# Nanobody changes against 6-pyruvoyl tetrahydrobiopterin synthase

Target, 6-pyruvoyl tetrahydrobiopterin synthase: MGDPIVYLTRIESFSAAHRLHSLQLSDQDNYEIYGKCNNPNGHGHNYKVEITIKGKVDKQTGMVMNITDLKKIIQETIMEVLDHKNLDQDVPYFKEIVSTTENLSVFIWKQLSSSLPSGMLHCVKIHETDKNIVEFYGEFDKSV

Starting nanobody template, numbered sequentially: EVQLVESGGGLVQAGGSLRLSCVASGIEEGLKNLAWYRQPPGNERDWVATILRMFNFYADSVKGRFTVSRDNAKNTLYLQMNSLEPEDTATYYCWDFEKFIWGQGTLVTVSS

All structures and binding effects here are computed predictions, not measurements.

## Step 1

Q: In which direction does the binder change Phe57→Tyr/Phe100→Ile shift affinity?

A: Sharply downward, by prediction. Phe57 in CDR2 lies against target Ile73, Ser115, Leu116 and Pro117, and Phe100 in CDR3 against target Pro92, Tyr93 and Phe107. These largely nonpolar patches may disfavor an added hydroxyl or a lost ring, but the variant cannot be placed reliably.

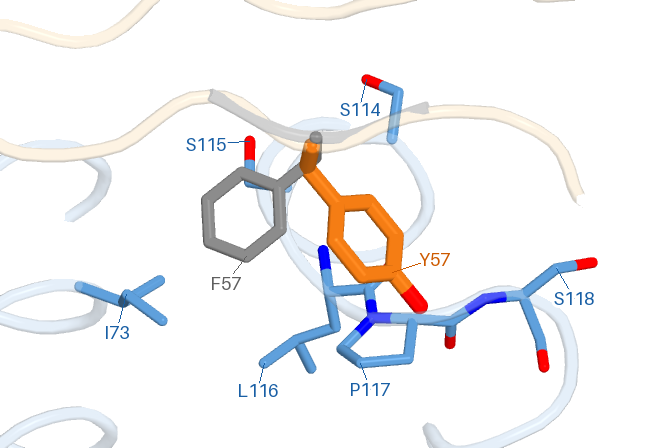
Phe57→Tyr overlaid on the template pose (old side chain gray, new orange), with target Ile73 and Ser114 through Ser118 in blue. The close-ups each come from a single predicted structure, whose polar contacts are dashed; the description keeps to bonds found in a majority of the models.

## Step 2

Q: What does Phe55→Leu/Phe100→Tyr do to affinity?

A: It greatly reduces predicted affinity. Phe55 in CDR2 rests on the target's helical Asp69, Lys72 and Ile73. Leucine offers less surface there, while Tyr100 adds polarity. With no dependable pose, either could be responsible.

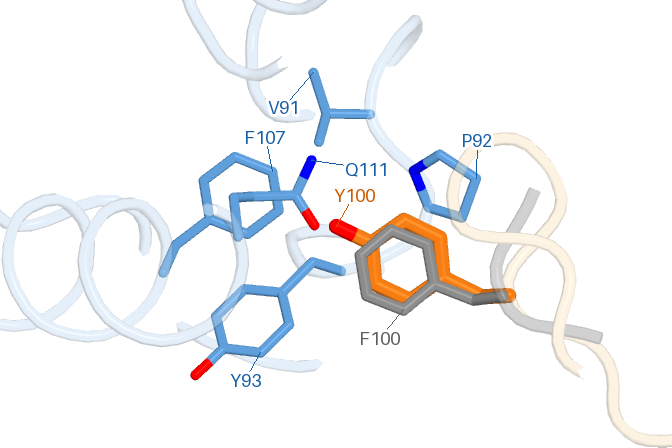
Phe100→Tyr overlaid on the template pose near target Pro92, Tyr93 and Phe107.

## Step 3

Q: Met54→Ser: keep or toss?

A: Keep; predicted binding improves, and this becomes the template. Methionine at this CDR2 position only grazes target Lys72. Serine hydrogen-bonds to target Glu76, and pairing a small hydroxyl donor with that carboxylate probably explains the gain.

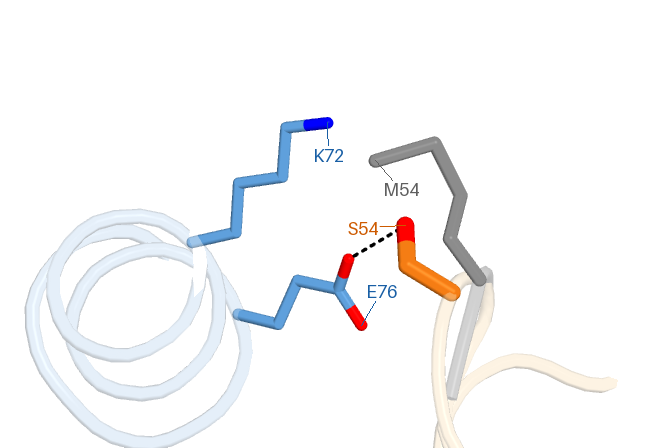
Met54→Ser beside target Lys72 and Glu76.

## Step 4

Q: Does Lys99→Ala/Phe100→Arg help or hurt?

A: It hurts modelled binding badly. Lys99 in CDR3 hardly reaches target Pro92, whereas Phe100 meets target Tyr93 and Phe107. Placing a charge among those rings is a plausible cause, though the changes are not separated and the new pose is uncertain.

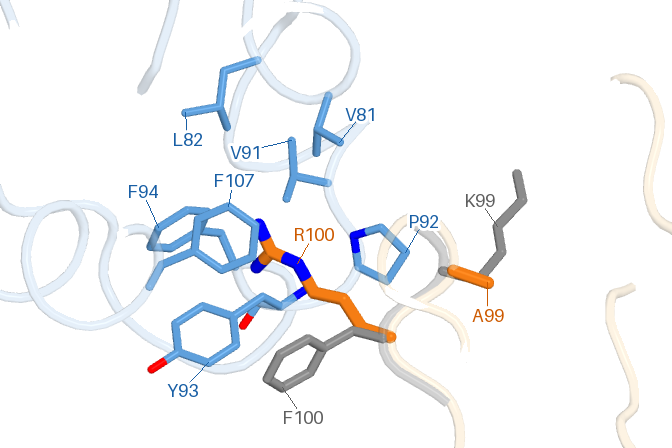
Lys99→Ala/Phe100→Arg overlaid on the template pose near target Pro92, Tyr93 and Phe107.

## Step 5

Q: Suppose Leu52→Val/Arg53→Phe/Phe57→Arg/Phe97→His is introduced. What happens to binding?

A: It is expected to weaken greatly. In CDR2, Leu52 contacts target Ile73 and Thr77, and Arg53 forms a salt bridge with target Glu80. Phe97 in CDR3 meets target Thr77 and Gln111. All these side chains change along with Phe57, and no trustworthy pose points to a culprit.

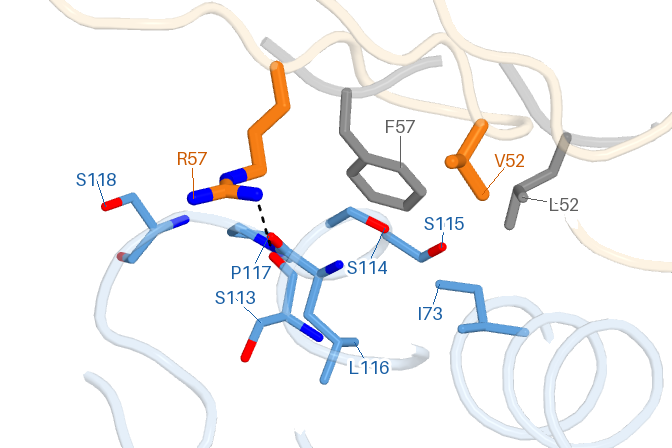
Leu52→Val/Phe57→Arg with target Ile73 and Ser113 through Ser118.

## Step 6

Q: Does Leu52→Val alone enhance affinity over the template?

A: No, predicted affinity is much diminished, and no convincing pose emerges. Valine is also hydrophobic, but it is shorter and branches nearer the backbone, so it may fail to reach target Ile73 and Thr77 as leucine does.

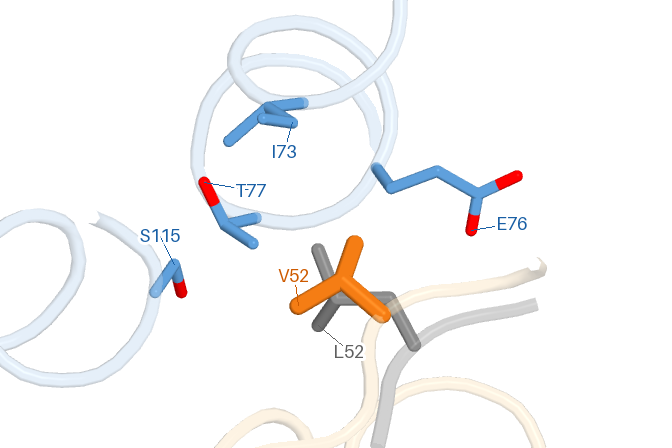
Leu52→Val near target Ile73, Glu76 and Thr77.

## Step 7

Q: Which way does Thr50→Leu/Phe55→Met shift affinity?

A: Steeply downward, as computed. Thr50 in CDR2 hydrogen-bonds to the backbone of target Ser114, which leucine's side chain cannot do. Met55 replaces a rigid ring with a flexible chain. Either loss could matter, but the new contacts are unresolved.

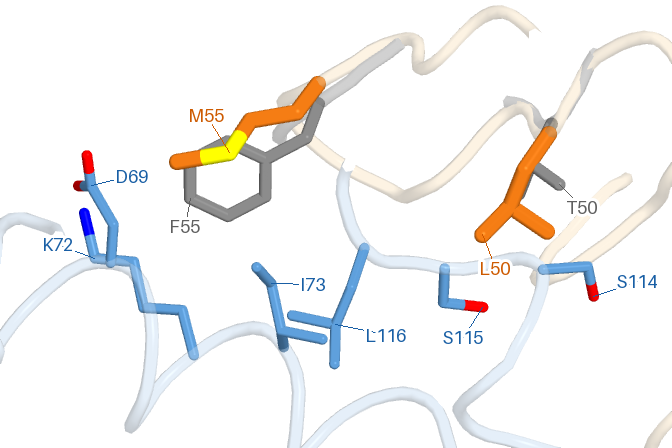
Thr50→Leu/Phe55→Met overlaid on the template pose near target Asp69, Lys72 and Ser114.

## Step 8

Q: What is the effect of Arg53→Val on affinity?

A: A large predicted reduction. Valine keeps the backbone hydrogen bond to target Glu76 but loses the packing there and the salt bridge to target Glu80. A new contact between binder Phe97 and target Ser114 apparently offers too little in return.

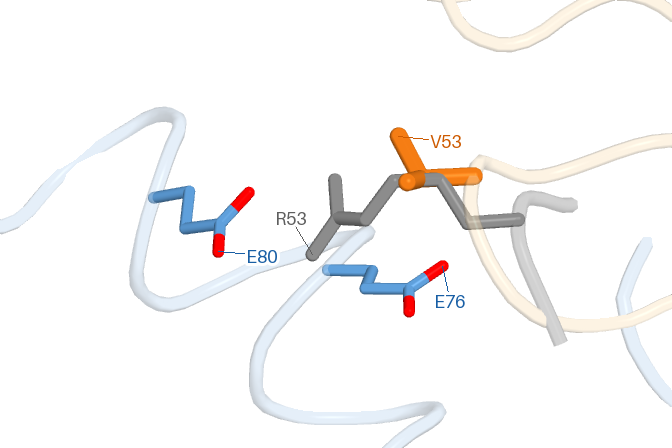
Arg53→Val beside target Glu76 and Glu80.

## Step 9

Q: Phe55→Tyr: keep or toss, binding-wise?

A: Toss; modelled binding worsens. Tyrosine still touches target Asp69 but gives up Lys72 and Ile73. Its hydroxyl may need room or solvation, drawing the ring away from the target helix.

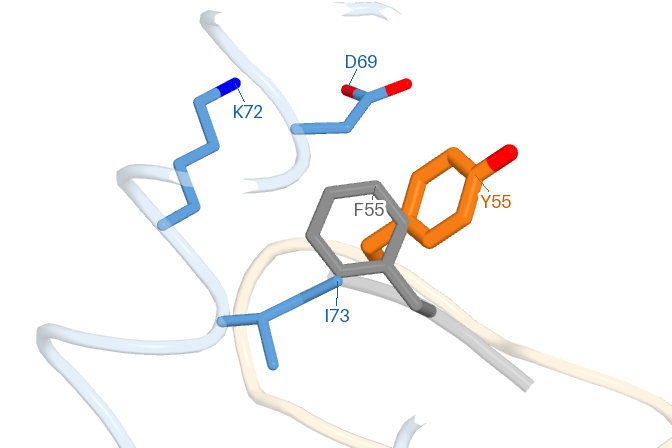
Phe55→Tyr with target Asp69, Lys72 and Ile73.

## Step 10

Q: Does Leu52→Phe/Ser54→Thr/Phe57→Leu/Phe97→Asn help or hurt?

A: It hurts severely, by prediction. Binder positions 52 and 54 gain bulk beside the target helix, while 57 and 97 lose their rings. Crowding and lost packing are both possible, and without a reliable pose they cannot be told apart.

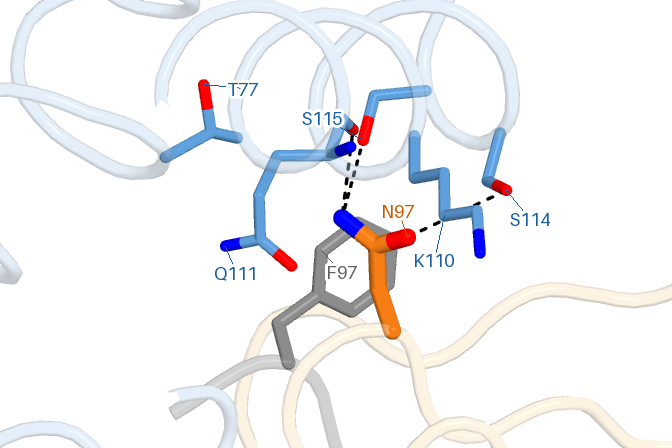
Phe97→Asn near target Thr77, Gln111 and Ser114.

## Step 11

Q: Suppose the binder receives Arg53→Pro/Phe97→Leu. How does binding respond?

A: It is predicted to improve greatly, and both changes enter the template. Pro53 rests on target Glu76, giving up arginine's backbone hydrogen bond and salt bridge. Leu97 leaves target Thr77 but stays against Gln111, adding a backbone hydrogen bond to it. Binder Ser54 gains packing and a hydrogen bond with target Lys72, plus a backbone bond to target Glu76.

Proline may stiffen CDR2 in a useful shape, although neither change can be credited alone. The salt bridge is evidently dispensable in this combination.

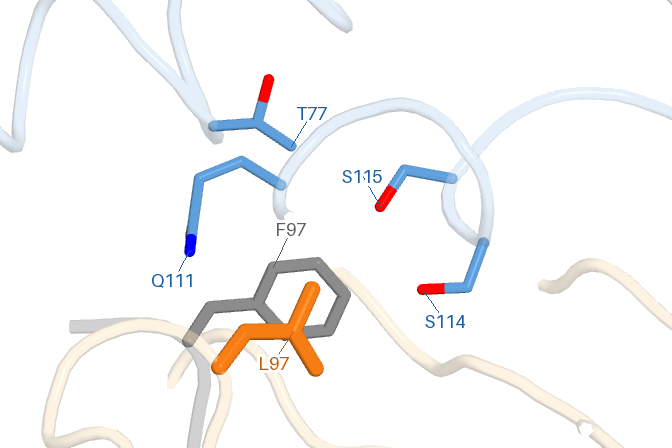
Phe97→Leu near target Thr77, Gln111 and Ser114.

## Step 12

Q: Does the Pro53→Gly/Phe100→Tyr variant show higher affinity than the template?

A: No, computed affinity is far lower. The pose shifts, Gly53 holds no lasting contact, and Tyr100 keeps target Tyr93 but loses Phe107 and Lys110. Binder Asn33 loses its bond to target Glu76 and binder Ser54 releases target Lys72, though Leu52 gains target Ile73. A looser loop and a more polar ring may both contribute.

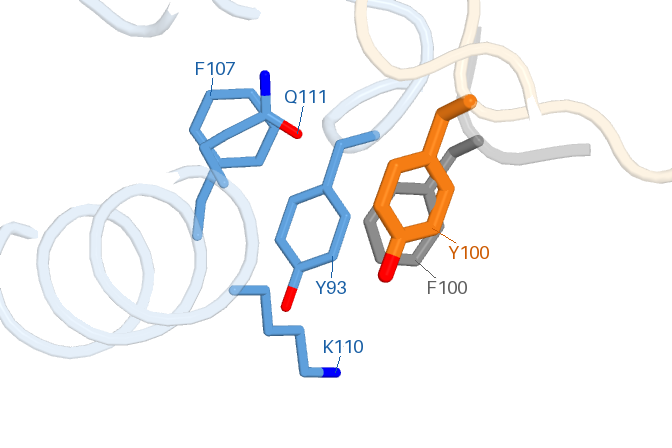
Phe100→Tyr with target Tyr93, Phe107 and Lys110.

## Step 13

Q: In which direction does Asn33→Val/Phe100→Tyr move affinity?

A: Far downward, by prediction. Asn33 in CDR1 hydrogen-bonds to the backbone of target Glu76, which nonpolar valine merely brushes. Tyr100 loses target Lys110; binder Ser54 again releases target Lys72 while Leu52 gains target Ile73. Every variant carrying Tyr100 fares poorly, which makes it suspect, but it never appears alone.

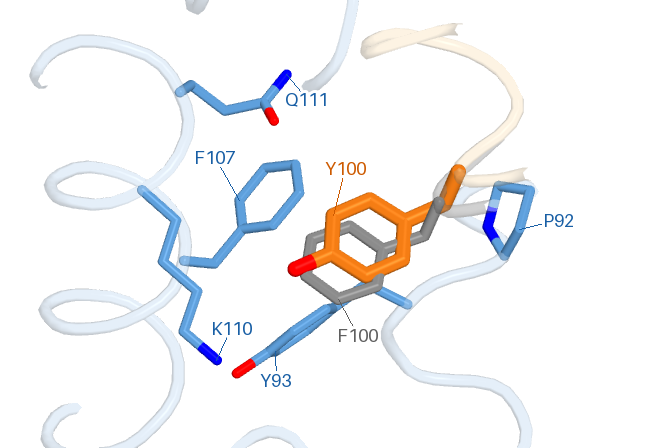
Phe100→Tyr with target Pro92, Tyr93, Phe107 and Lys110.

## Step 14

Q: What does Leu52→Pro/Pro53→Val/Phe55→Ile/Phe57→Pro do to affinity?

A: It cuts expected affinity drastically. All four template residues press against the target, at sites including Ile73, Glu76 and Thr77. Prolines at 52 and 57 may distort the CDR2 backbone, but there is no credible pose to confirm this.

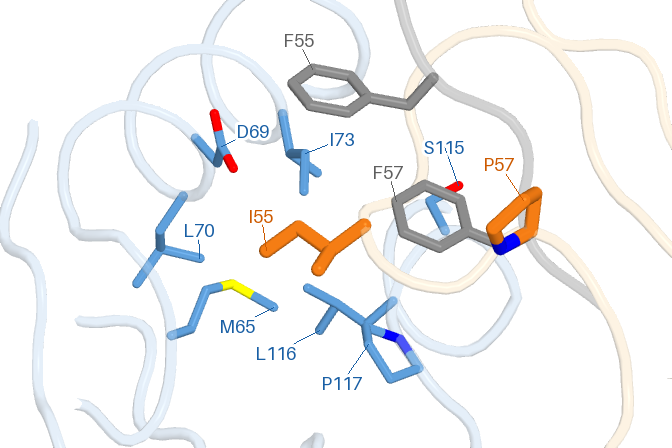
Phe55→Ile/Phe57→Pro overlaid on the template pose near target Asp69, Ile73 and Pro117.

## Step 15

Q: Phe55→Ile/Phe57→Arg/Glu98→Tyr/Lys99→Leu: keep or toss?

A: Keep; predicted binding improves, and all four join the template. Ile55 retains target Asp69 and Lys72 but drops Ile73 and Glu76. Arg57 stays on target Ile73 and Ser115, trading Leu116 and Pro117 for a hydrogen bond to the Ser115 backbone. In CDR3, Tyr98 keeps target Val81, adds Pro92 and hydrogen-bonds to the Asp90 backbone, while Leu99 settles onto Pro92.

Binder framework residues Tyr37 and Trp47 gain hydrogen bonds to target Ser114, although the bonds from Ser54 to target Lys72 and Leu97 to target Gln111 disappear. Uncharged side chains plausibly suit the nonpolar Val81 and Pro92 patch, but no single change is isolated.

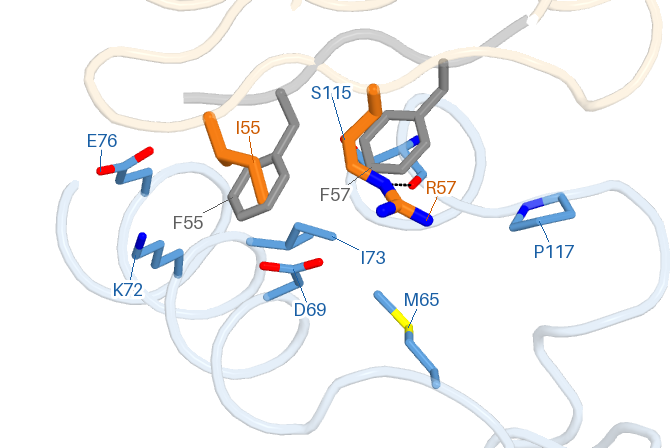
Phe55→Ile/Phe57→Arg with target Asp69, Lys72, Ile73 and Ser115.

## Step 16

Q: Does Leu52→Phe/Leu97→Met help or hurt?

A: It hurts modelled binding. Phe52 keeps target Thr77 and reaches Glu76 and Ser115 but loses Ile73. Met97 keeps target Ser114 and adds Gln111. These broader contacts do not readily explain the decline.

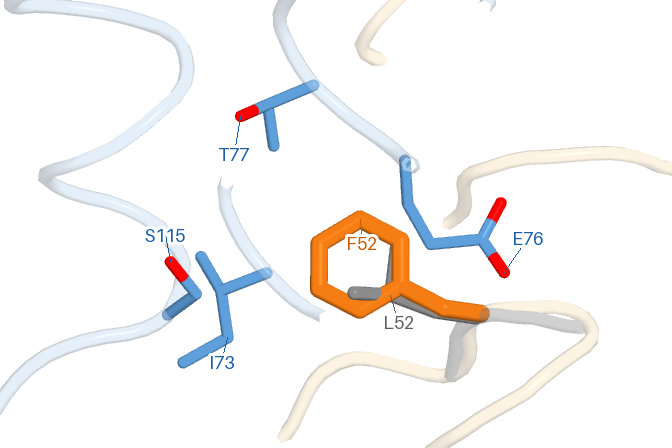
Leu52→Phe with target Ile73, Glu76, Thr77 and Ser115.

## What the predictions favor

The best design comes from step 15 and carries Arg53→Pro/Met54→Ser/Phe55→Ile/Phe57→Arg/Phe97→Leu/Glu98→Tyr/Lys99→Leu. Its interface is modelled confidently, and its predicted binding is far better than the starting nanobody's.

Final sequence: EVQLVESGGGLVQAGGSLRLSCVASGIEEGLKNLAWYRQPPGNERDWVATILPSINRYADSVKGRFTVSRDNAKNTLYLQMNSLEPEDTATYYCWDLYLFIWGQGTLVTVSS

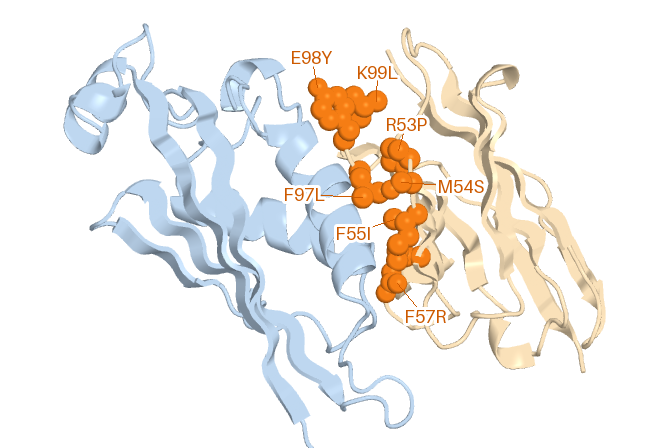
The final complex, with the target pale blue, the binder pale orange and side chains that differ from the start as orange spheres.

Along the target helix from Asp69 to Thr77, the predictions favor a binder with leucine at 52, a hydrophobic side chain at 55, and hydrogen-bonding Asn33 and Ser54 facing target Glu76. Pro53 is favored together with Leu97. Target Ser114 and Ser115 take hydrogen bonds from binder Tyr37, Trp47, Thr50 and Arg57. The target patch of Val81, Pro92, Tyr93 and Phe107 appears to prefer uncharged aromatic or aliphatic residues at binder positions 98 and 99, with phenylalanine at 100.

The predictions argue directly against valine at binder position 52 or 53 and tyrosine at 55. Less conclusively, since the evidence comes from combined changes, they discourage replacing Phe100, making 33 or 50 nonpolar, and putting glycine at 53 or phenylalanine at 52.